# Editing a nanobody against a DUF6894 domain-containing protein

The target is a DUF6894 domain-containing protein, possibly one domain of a longer chain.

Target sequence: MPRFFFHIRTRDGQLLKDPEGQECANLQVVEDDAMASAKEILAEGLLAGKPLLTGNSFEIFDERDVLVLEFPFSRAAEKPGARP

Starting nanobody: EVQLVESGGGVVQPGGSLRLSCAASGFTSSSYAMYWYRQAAGIERELIASITSRGSTNYVDSVKGRFTISRDNSENTMYLQMNSLRAEDTGLYYCARLLIPGRGFTGPNPEDLLYWGQGTLVTVSS

Predicted structure:
């Protein structure tokens, strides 16, 4: 199963690297996982009293170090349960 | 409520050893990536060691071979064993947990993505 690395690009421009990656069957699964993870990060950040983290994004790479998806966290801050 | 409480800091001579503890409550520590940071006076906090939820460890070069991060799941506690301490190891030591389970990150200080403990002071002086 292909492995993808869910790096985080911070609003300040730093890249936080995912050293382990995760196996996903395809890019639809990658995007679904990105949405779920971003929603969880935003919710936990709010509970921790941290500023909104919507300025961050995933930069997701495959095993060949090719960027395959950029996922802004702001997409996860849309109305709960809403579909794009 | 998520809490991280560091302990085990103190005054020690150069070449000495200390073991720091990070007691976790409100979550299962083995489900999260966890980190040790230190801060010397007038300097930004620096990452020194990490352990992923799968148990993989990473260290910065200045502590490799001297410090060991570990976890005791039965005590819900992370440790930092510090050997061969030097004056430059003096500082306030924090444990931290990533906001979400199942992932870990390396790289520059991810301060906004972490829950922080209160810190424990380590002083290395003769």
């Amino acid at each position: 199963m292909p492995r993808f690395f869910f790096h985080i690009r911070t609003r300040d421009g730093q890249l936080l690297k995912d050293p382990e990656g995760q196996e996903c069957a395809n890019l639809q699964v990658v995007e679904d996982d990105a949405m779920a993870s971003a929603k969880e990060i935003l919710a936990e950040g709010l509970l921790a009293g941290k500023p909104l983290l919507t300025g961050n994004s995933f930069e997701i790479f495959d095993e060949r170090d090719v960027l395959v998806l950029e996922f802004p966290f702001s997409r996860a801050a849309e109305k709960p349960g809403a579909r794009p | 409520e998520v809490q991280l409480v560091e302990s085990g800091g103190g005054v020690v001579q150069p070449g000495g050893s200390l073991r720091l503890s990070c007691a976790a409550s409100g979550f299962t520590s083995s489900s999260y990536a966890m980190y040790w940071y230190r801060q010397a006076a007038g300097i930004e906090r620096e990452l020194i060691a990490s352990i992923t939820s799968r148990g993989s460890t990473n260290y910065v070069d200045s502590v490799k071979g001297r410090f060991t991060i570990s976890r005791d799941n039965s005590e819900n506690t992370m440790y930092l064993q510090m050997n061969s301490l030097r004056a430059e190891d003096t500082g306030l030591y924090y444990c931290a947990r990533l906001l979400i389970p199942g992932r870990g990150f390396t790289g520059p200080n991810p301060e906004d993505l972490l829950y922080w403990g209160q810190g424990t002071l380590v002083t290395v002086s003769s």

The site on the target spans strand residues such as I8 and L16, helix residues such as E40, I41, E44 and L53, and a loop running from K17 to Q22. Each chain is numbered sequentially, without an antibody numbering scheme, and all edits are to the binder. Every structure and binding effect here is computed rather than measured.

1. In CDR3, T106 forms a backbone hydrogen bond with target K17 and rests on target P19, while L113 touches target I8. What does T106L/L113F do? It is predicted to strengthen binding and becomes the running best. L106 keeps the same contacts, and F113 reaches target I8, L16, I41, L53, N56 and F73. The ring probably fills a largely hydrophobic pocket, although this round isolates neither edit.

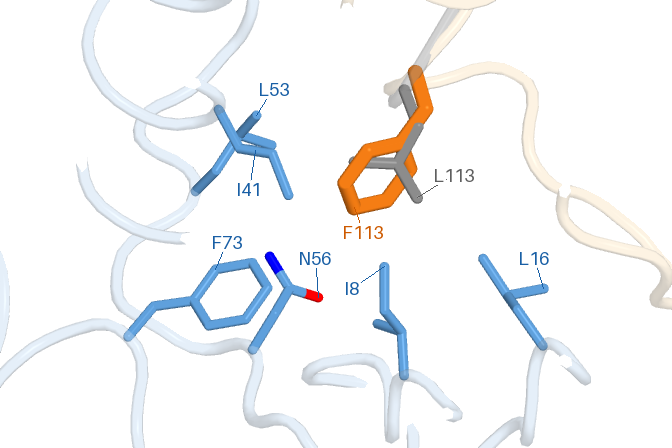
L113F, with the old side chain gray, the new one orange, and target I8, L16, I41, L53, N56 and F73 blue. Throughout, dashed lines are the polar contacts of just the one model drawn; some don't hold up in repeat predictions, and the text doesn't count them.

2. L106 bonds to the backbone of target K17 and leans on target P19. How does L106Y fare? It is predicted to be neutral, so leucine stays. Tyrosine loses the P19 contact but keeps the backbone bond, suggesting that the side chain matters little here.

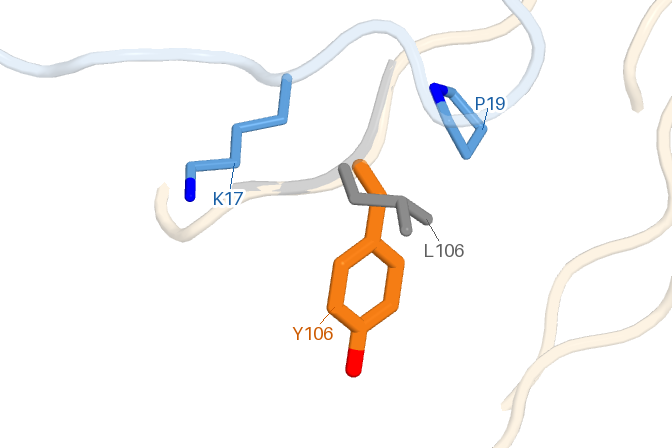
L106Y beside target K17 and P19.

3. F105, also in CDR3, lies against target I8, L16 and D18. What follows from F105R? Predicted affinity falls, and the edit is dropped. Arginine only grazes target K17, D18 and P19, and binder D112 loses a salt bridge to target R11. A charged side chain is probably a poor partner for the hydrophobic strand residues.

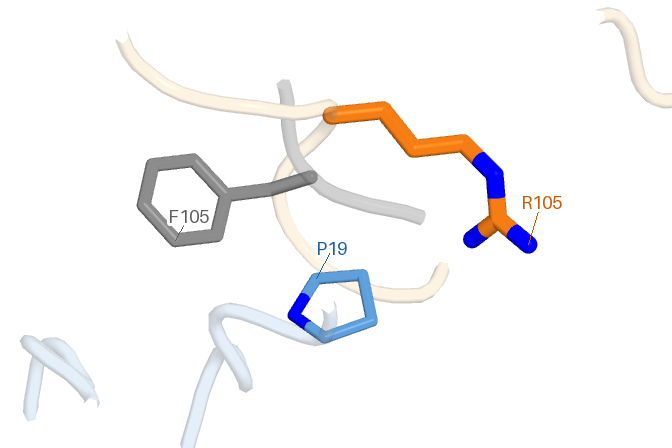
F105R near target P19, with the old binder laid onto the new pose.

4. In CDR2, T52 hydrogen-bonds to target E20, and R54 touches it while sitting near the like-charged target R3. In CDR3, the backbone of L114 bonds to target K50. What is the effect of T52I/R54T/L114Y? It is expected to hurt and is set aside. Y114 keeps the backbone bond, but I52 and T54 hardly reach E20. Losing polar partners for that glutamate is a plausible cause.

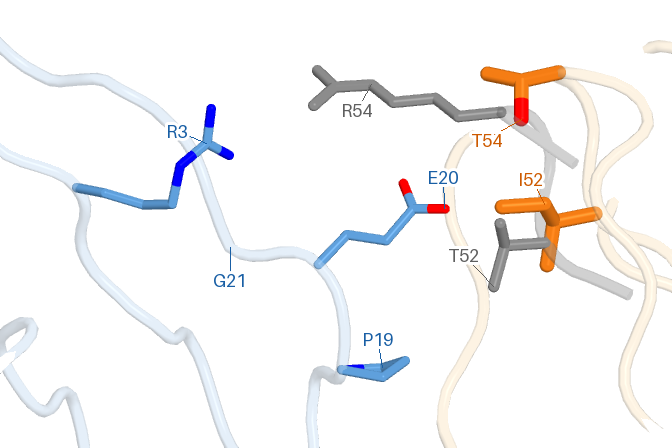
T52I/R54T near target R3, P19, E20 and G21.

5. F105 still covers target I8, L16 and D18. What happens with F105V? It is predicted to be tolerated, with no gain to displace the running best. Valine retains the I8 and L16 contacts, so an aromatic ring appears dispensable.

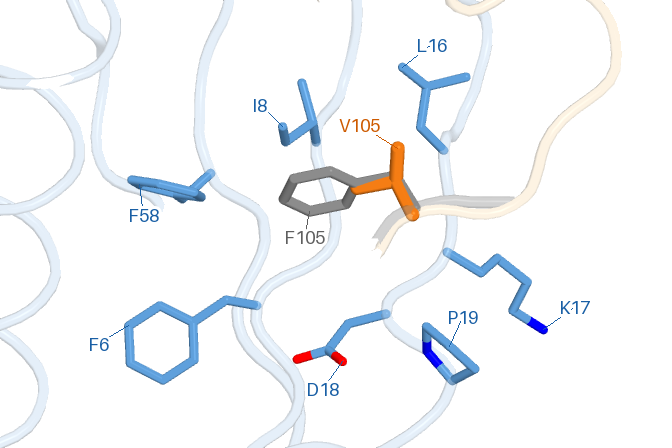
F105V among target I8, L16, D18 and their neighbors.

6. Starting from that same phenylalanine on target I8, L16 and D18, what does F105L do? Predicted affinity rises, and the edit is carried forward. Leucine touches I8 and L16, while binder D112 loses its bridge to target R11. Leucine may fit the surface more closely, but the contacts alone do not explain its advantage over valine.

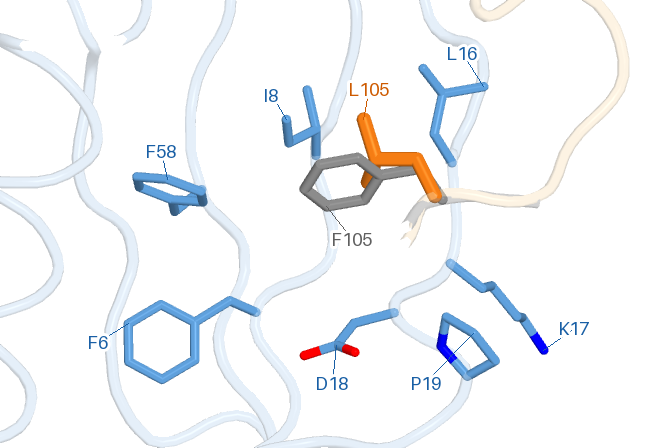
F105L among target I8, L16, D18 and their neighbors.

7. R54 now forms a salt bridge with target E20 and a hydrogen bond to the backbone of target G21, and L106 meets target K17 and P19. How does R54K/L106I compare? It is predicted to be deleterious and is not kept. I106 preserves its contacts, whereas K54 loses both polar links and remains near target R3. Arginine's broad guanidinium group may bridge this loop better than lysine's amine.

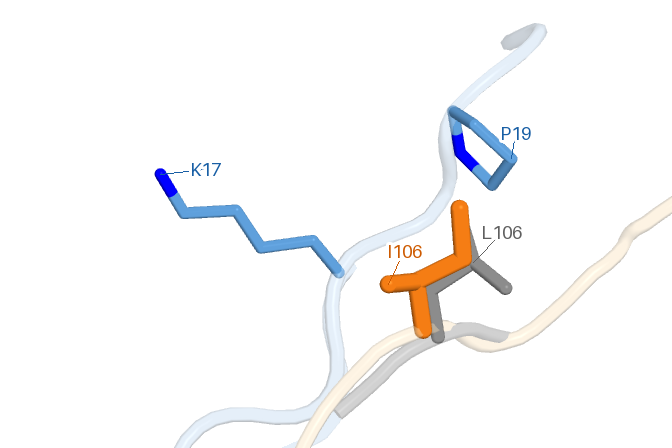
L106I beside target K17 and P19.

8. In CDR3, L99 touches target E44, L105 covers target I8 and L16, and the L114 backbone bonds to target K50. What comes of L99Y/L105E/L114W? It is predicted to be severely damaging, and the running best stands. The variant cannot be placed reliably on the target, so its contacts are unknown. A charge on the hydrophobic strands is one suspect, but the two bulkier rings could also contribute.

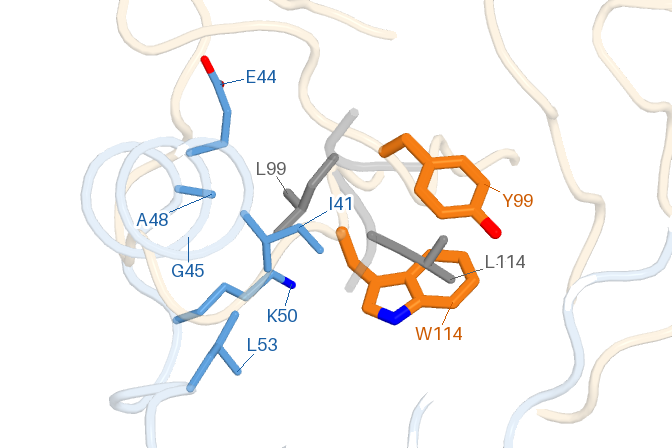
L99Y/L114W laid onto the earlier design's pose, near target E44, A48, K50 and L53.

9. Also in CDR3, I100 contacts target E40 and I41, P101 brushes target E40, and Y115 hydrogen-bonds to target E44 while touching target A48. What does I100Y/P101K/Y115W bring? It is predicted to be beneficial and becomes the running best. Y100 adds target I8, K101 makes a backbone hydrogen bond with E40, and W115 trades the E44 bond for contact with target L47. Wider hydrophobic coverage may help, though no edit is isolated here.

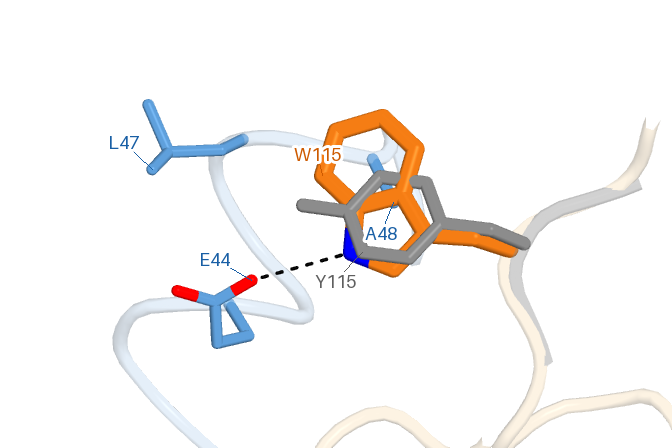
Y115W beside target E44, L47 and A48.

10. D112 in CDR3 only skims target K50 and L53. Does reversing its charge with D112R matter? Predicted affinity holds about level, and aspartate stays. Arginine settles against L53, but charge at this position seems unimportant.

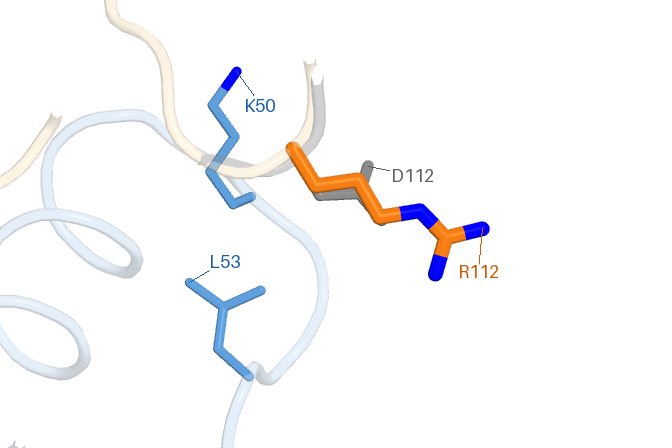
D112R near target K50 and L53.

11. S56 in CDR2 grazes target E20, L105 sits on target I8 and L16, and the L114 backbone bonds to target K50. How does S56I/L105I/L114I fare? It is predicted to weaken binding and is discarded. I56 rests against E20, and the other two keep their partners. The contacts leave the decline unexplained.

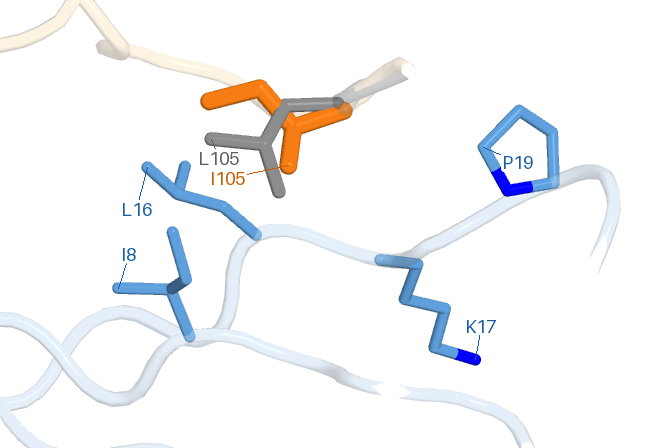
L105I with target I8, L16, K17 and P19.

12. S56 lies at the edge of target E20, while F113 nestles among target I8, L16, I41, L53 and N56. What does S56R/F113I do? Predicted affinity falls sharply, and neither edit is kept. R56 gains a bond to the backbone of target P19 and closer contact with E20, but I113 reaches only L16. Emptying much of the pocket is the likelier cause.

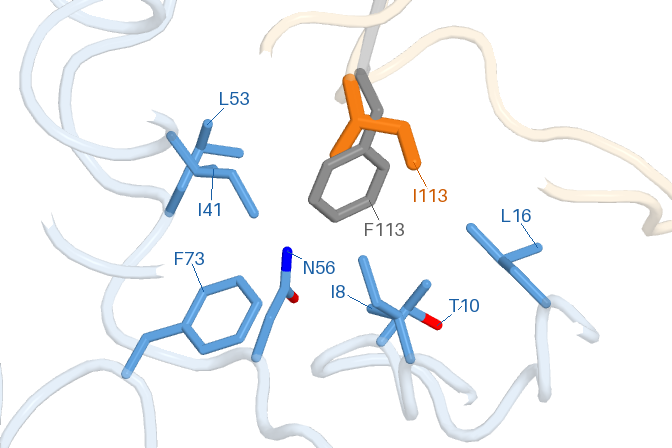
F113I among target I8, L16, I41, L53, N56 and F73.

13. G104 in CDR3 lightly touches target K17, D18 and P19, and W115 lies on target L47 and A48. What about G104A/W115Y? The pair is predicted to be neutral, leaving the running best unchanged. A104 meets P19, and Y115 exchanges L47 for a hydrogen bond to target E44. Either aromatic residue may serve at 115, unless the edits offset each other.

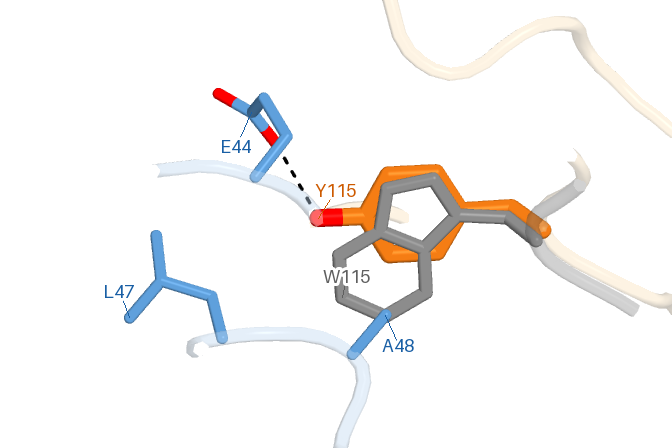
W115Y beside target E44, L47 and A48.

14. L105 and F113 both touch target I8 and L16, with F113 extending into the pocket by target I41. What results from L105Q/F113Y? It is expected to hurt greatly and is dropped. Q105 bonds to the backbone of target F6 but leaves L16, and Y113 stays in the pocket and bonds to target N56. Stripping water from these polar groups probably costs more than the new hydrogen bonds return.

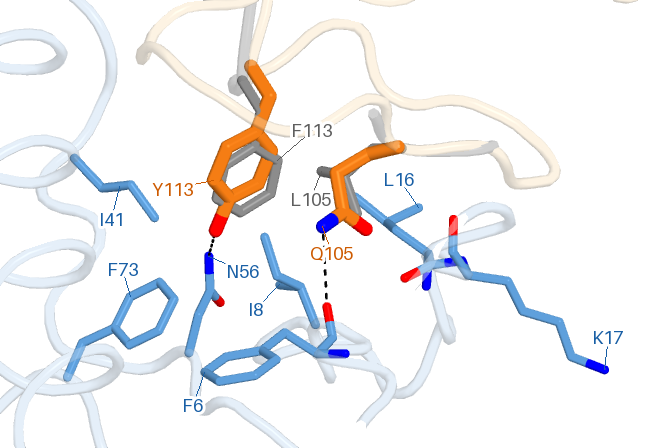
L105Q/F113Y among target F6, I8, L16, I41, N56 and F73.

15. S56 brushes target E20, L106 meets target K17 and P19, and D112 skims target K50 and L53. How does S56N/L106M/D112E compare? It is predicted to be tolerated without benefit, so the running best remains. N56 gains a hydrogen bond to E20, and the other two keep their contacts. These positions seem permissive.

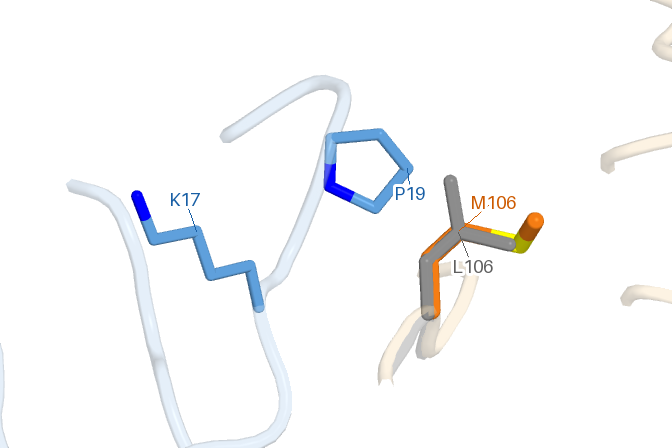
L106M beside target K17 and P19.

16. Y32 in CDR1 grazes target E40, D112 sits loosely by target K50 and L53, and W115 covers target L47 and A48. What follows from Y32R/D112E/W115Y? It is predicted to be deleterious and is set aside. R32 and E112 form salt bridges with target E40 and R11, respectively, and Y115 again swaps L47 for target E44. Binder R97 loses its own bridge to E44, which may outweigh the new ones.

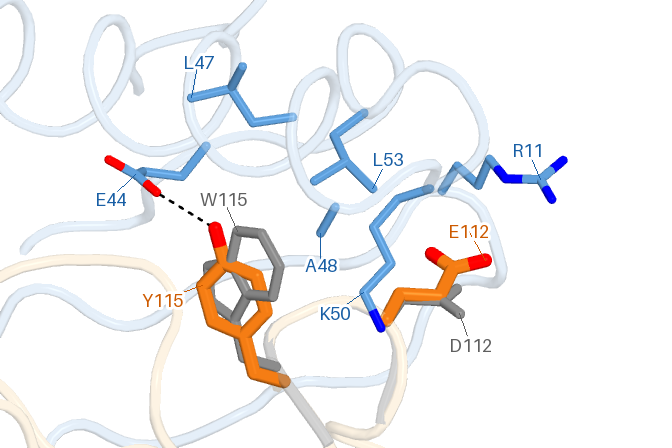
D112E/W115Y near target R11, E44, L47, A48 and L53.

17. R54 pairs with target E20 near target R3, and W115 rests on target L47 and A48. What is the effect of R54Y/W115K? It is predicted to weaken binding and is not kept. Y54 touches E20 without a salt bridge, and K115 finds no lasting partner. Either loss could account for the result.

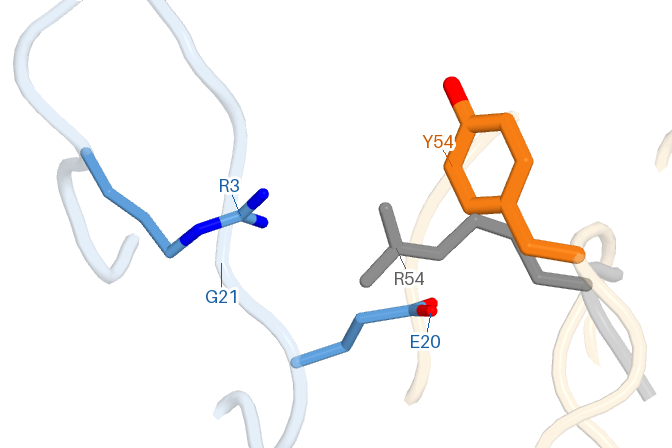
R54Y near target R3, E20 and G21.

18. L99 touches target E44, Y100 spans target I8, E40 and I41, and D112 skims target K50 and L53. What does L99R/Y100W/D112Y do? It is predicted to be highly damaging and is discarded. R99 forms a salt bridge with E44, W100 leaves E40, and Y112 meets target P51 and L53. Binder R97, K101 and P108 lose their links to target E44, E40 and Q14, suggesting that the larger side chains unsettle CDR3.

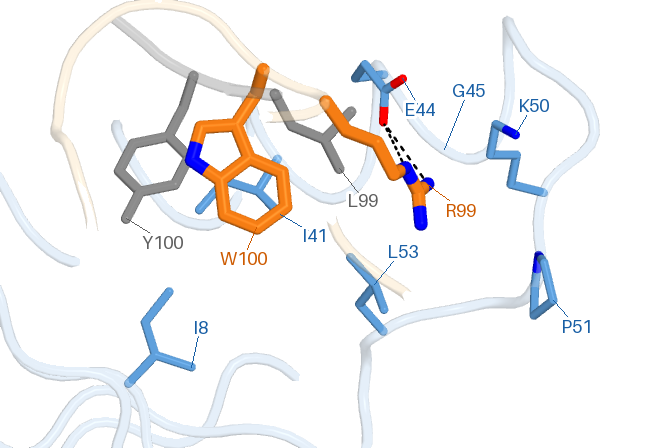
L99R/Y100W near target I8, I41, E44, K50 and L53.

The best design overall comes from round 9 and carries I100Y/P101K/F105L/T106L/L113F/Y115W. It is predicted to bind far better than the start, with moderate confidence in the modelled interface.

Final nanobody: EVQLVESGGGVVQPGGSLRLSCAASGFTSSSYAMYWYRQAAGIERELIASITSRGSTNYVDSVKGRFTISRDNSENTMYLQMNSLRAEDTGLYYCARLLYKGRGLLGPNPEDFLWWGQGTLVTVSS

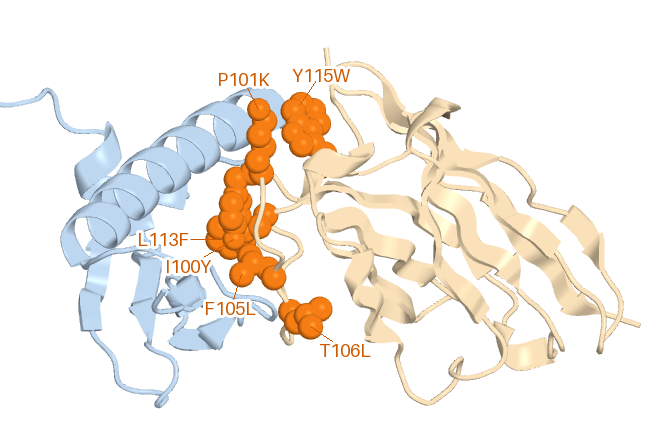
The final complex, with the target pale blue, the binder pale orange, and side chains that differ from the start as orange spheres.

The predictions favor a hydrophobic CDR3 core: phenylalanine at 113 in the pocket lined by target I8, L16, I41 and L53, and leucine at 105 on the strands. Tyrosine at 100 and an aromatic residue at 115 extend that coverage along the helix. Around the core, the favored design pairs binder T52 and R54 with target E20, binder R97 with target E44, and binder R103 with target Q22 and S37. Backbone bonds at binder 101, 106, 111 and 114 add support, and the side chains at 106 and 112 have room to vary.

The predictions argue against charge at 105 and, on evidence from combined edits, against polar groups in the core, a smaller residue at 113, or replacing R54. Extra hydrogen bonds and salt bridges do not by themselves raise predicted affinity.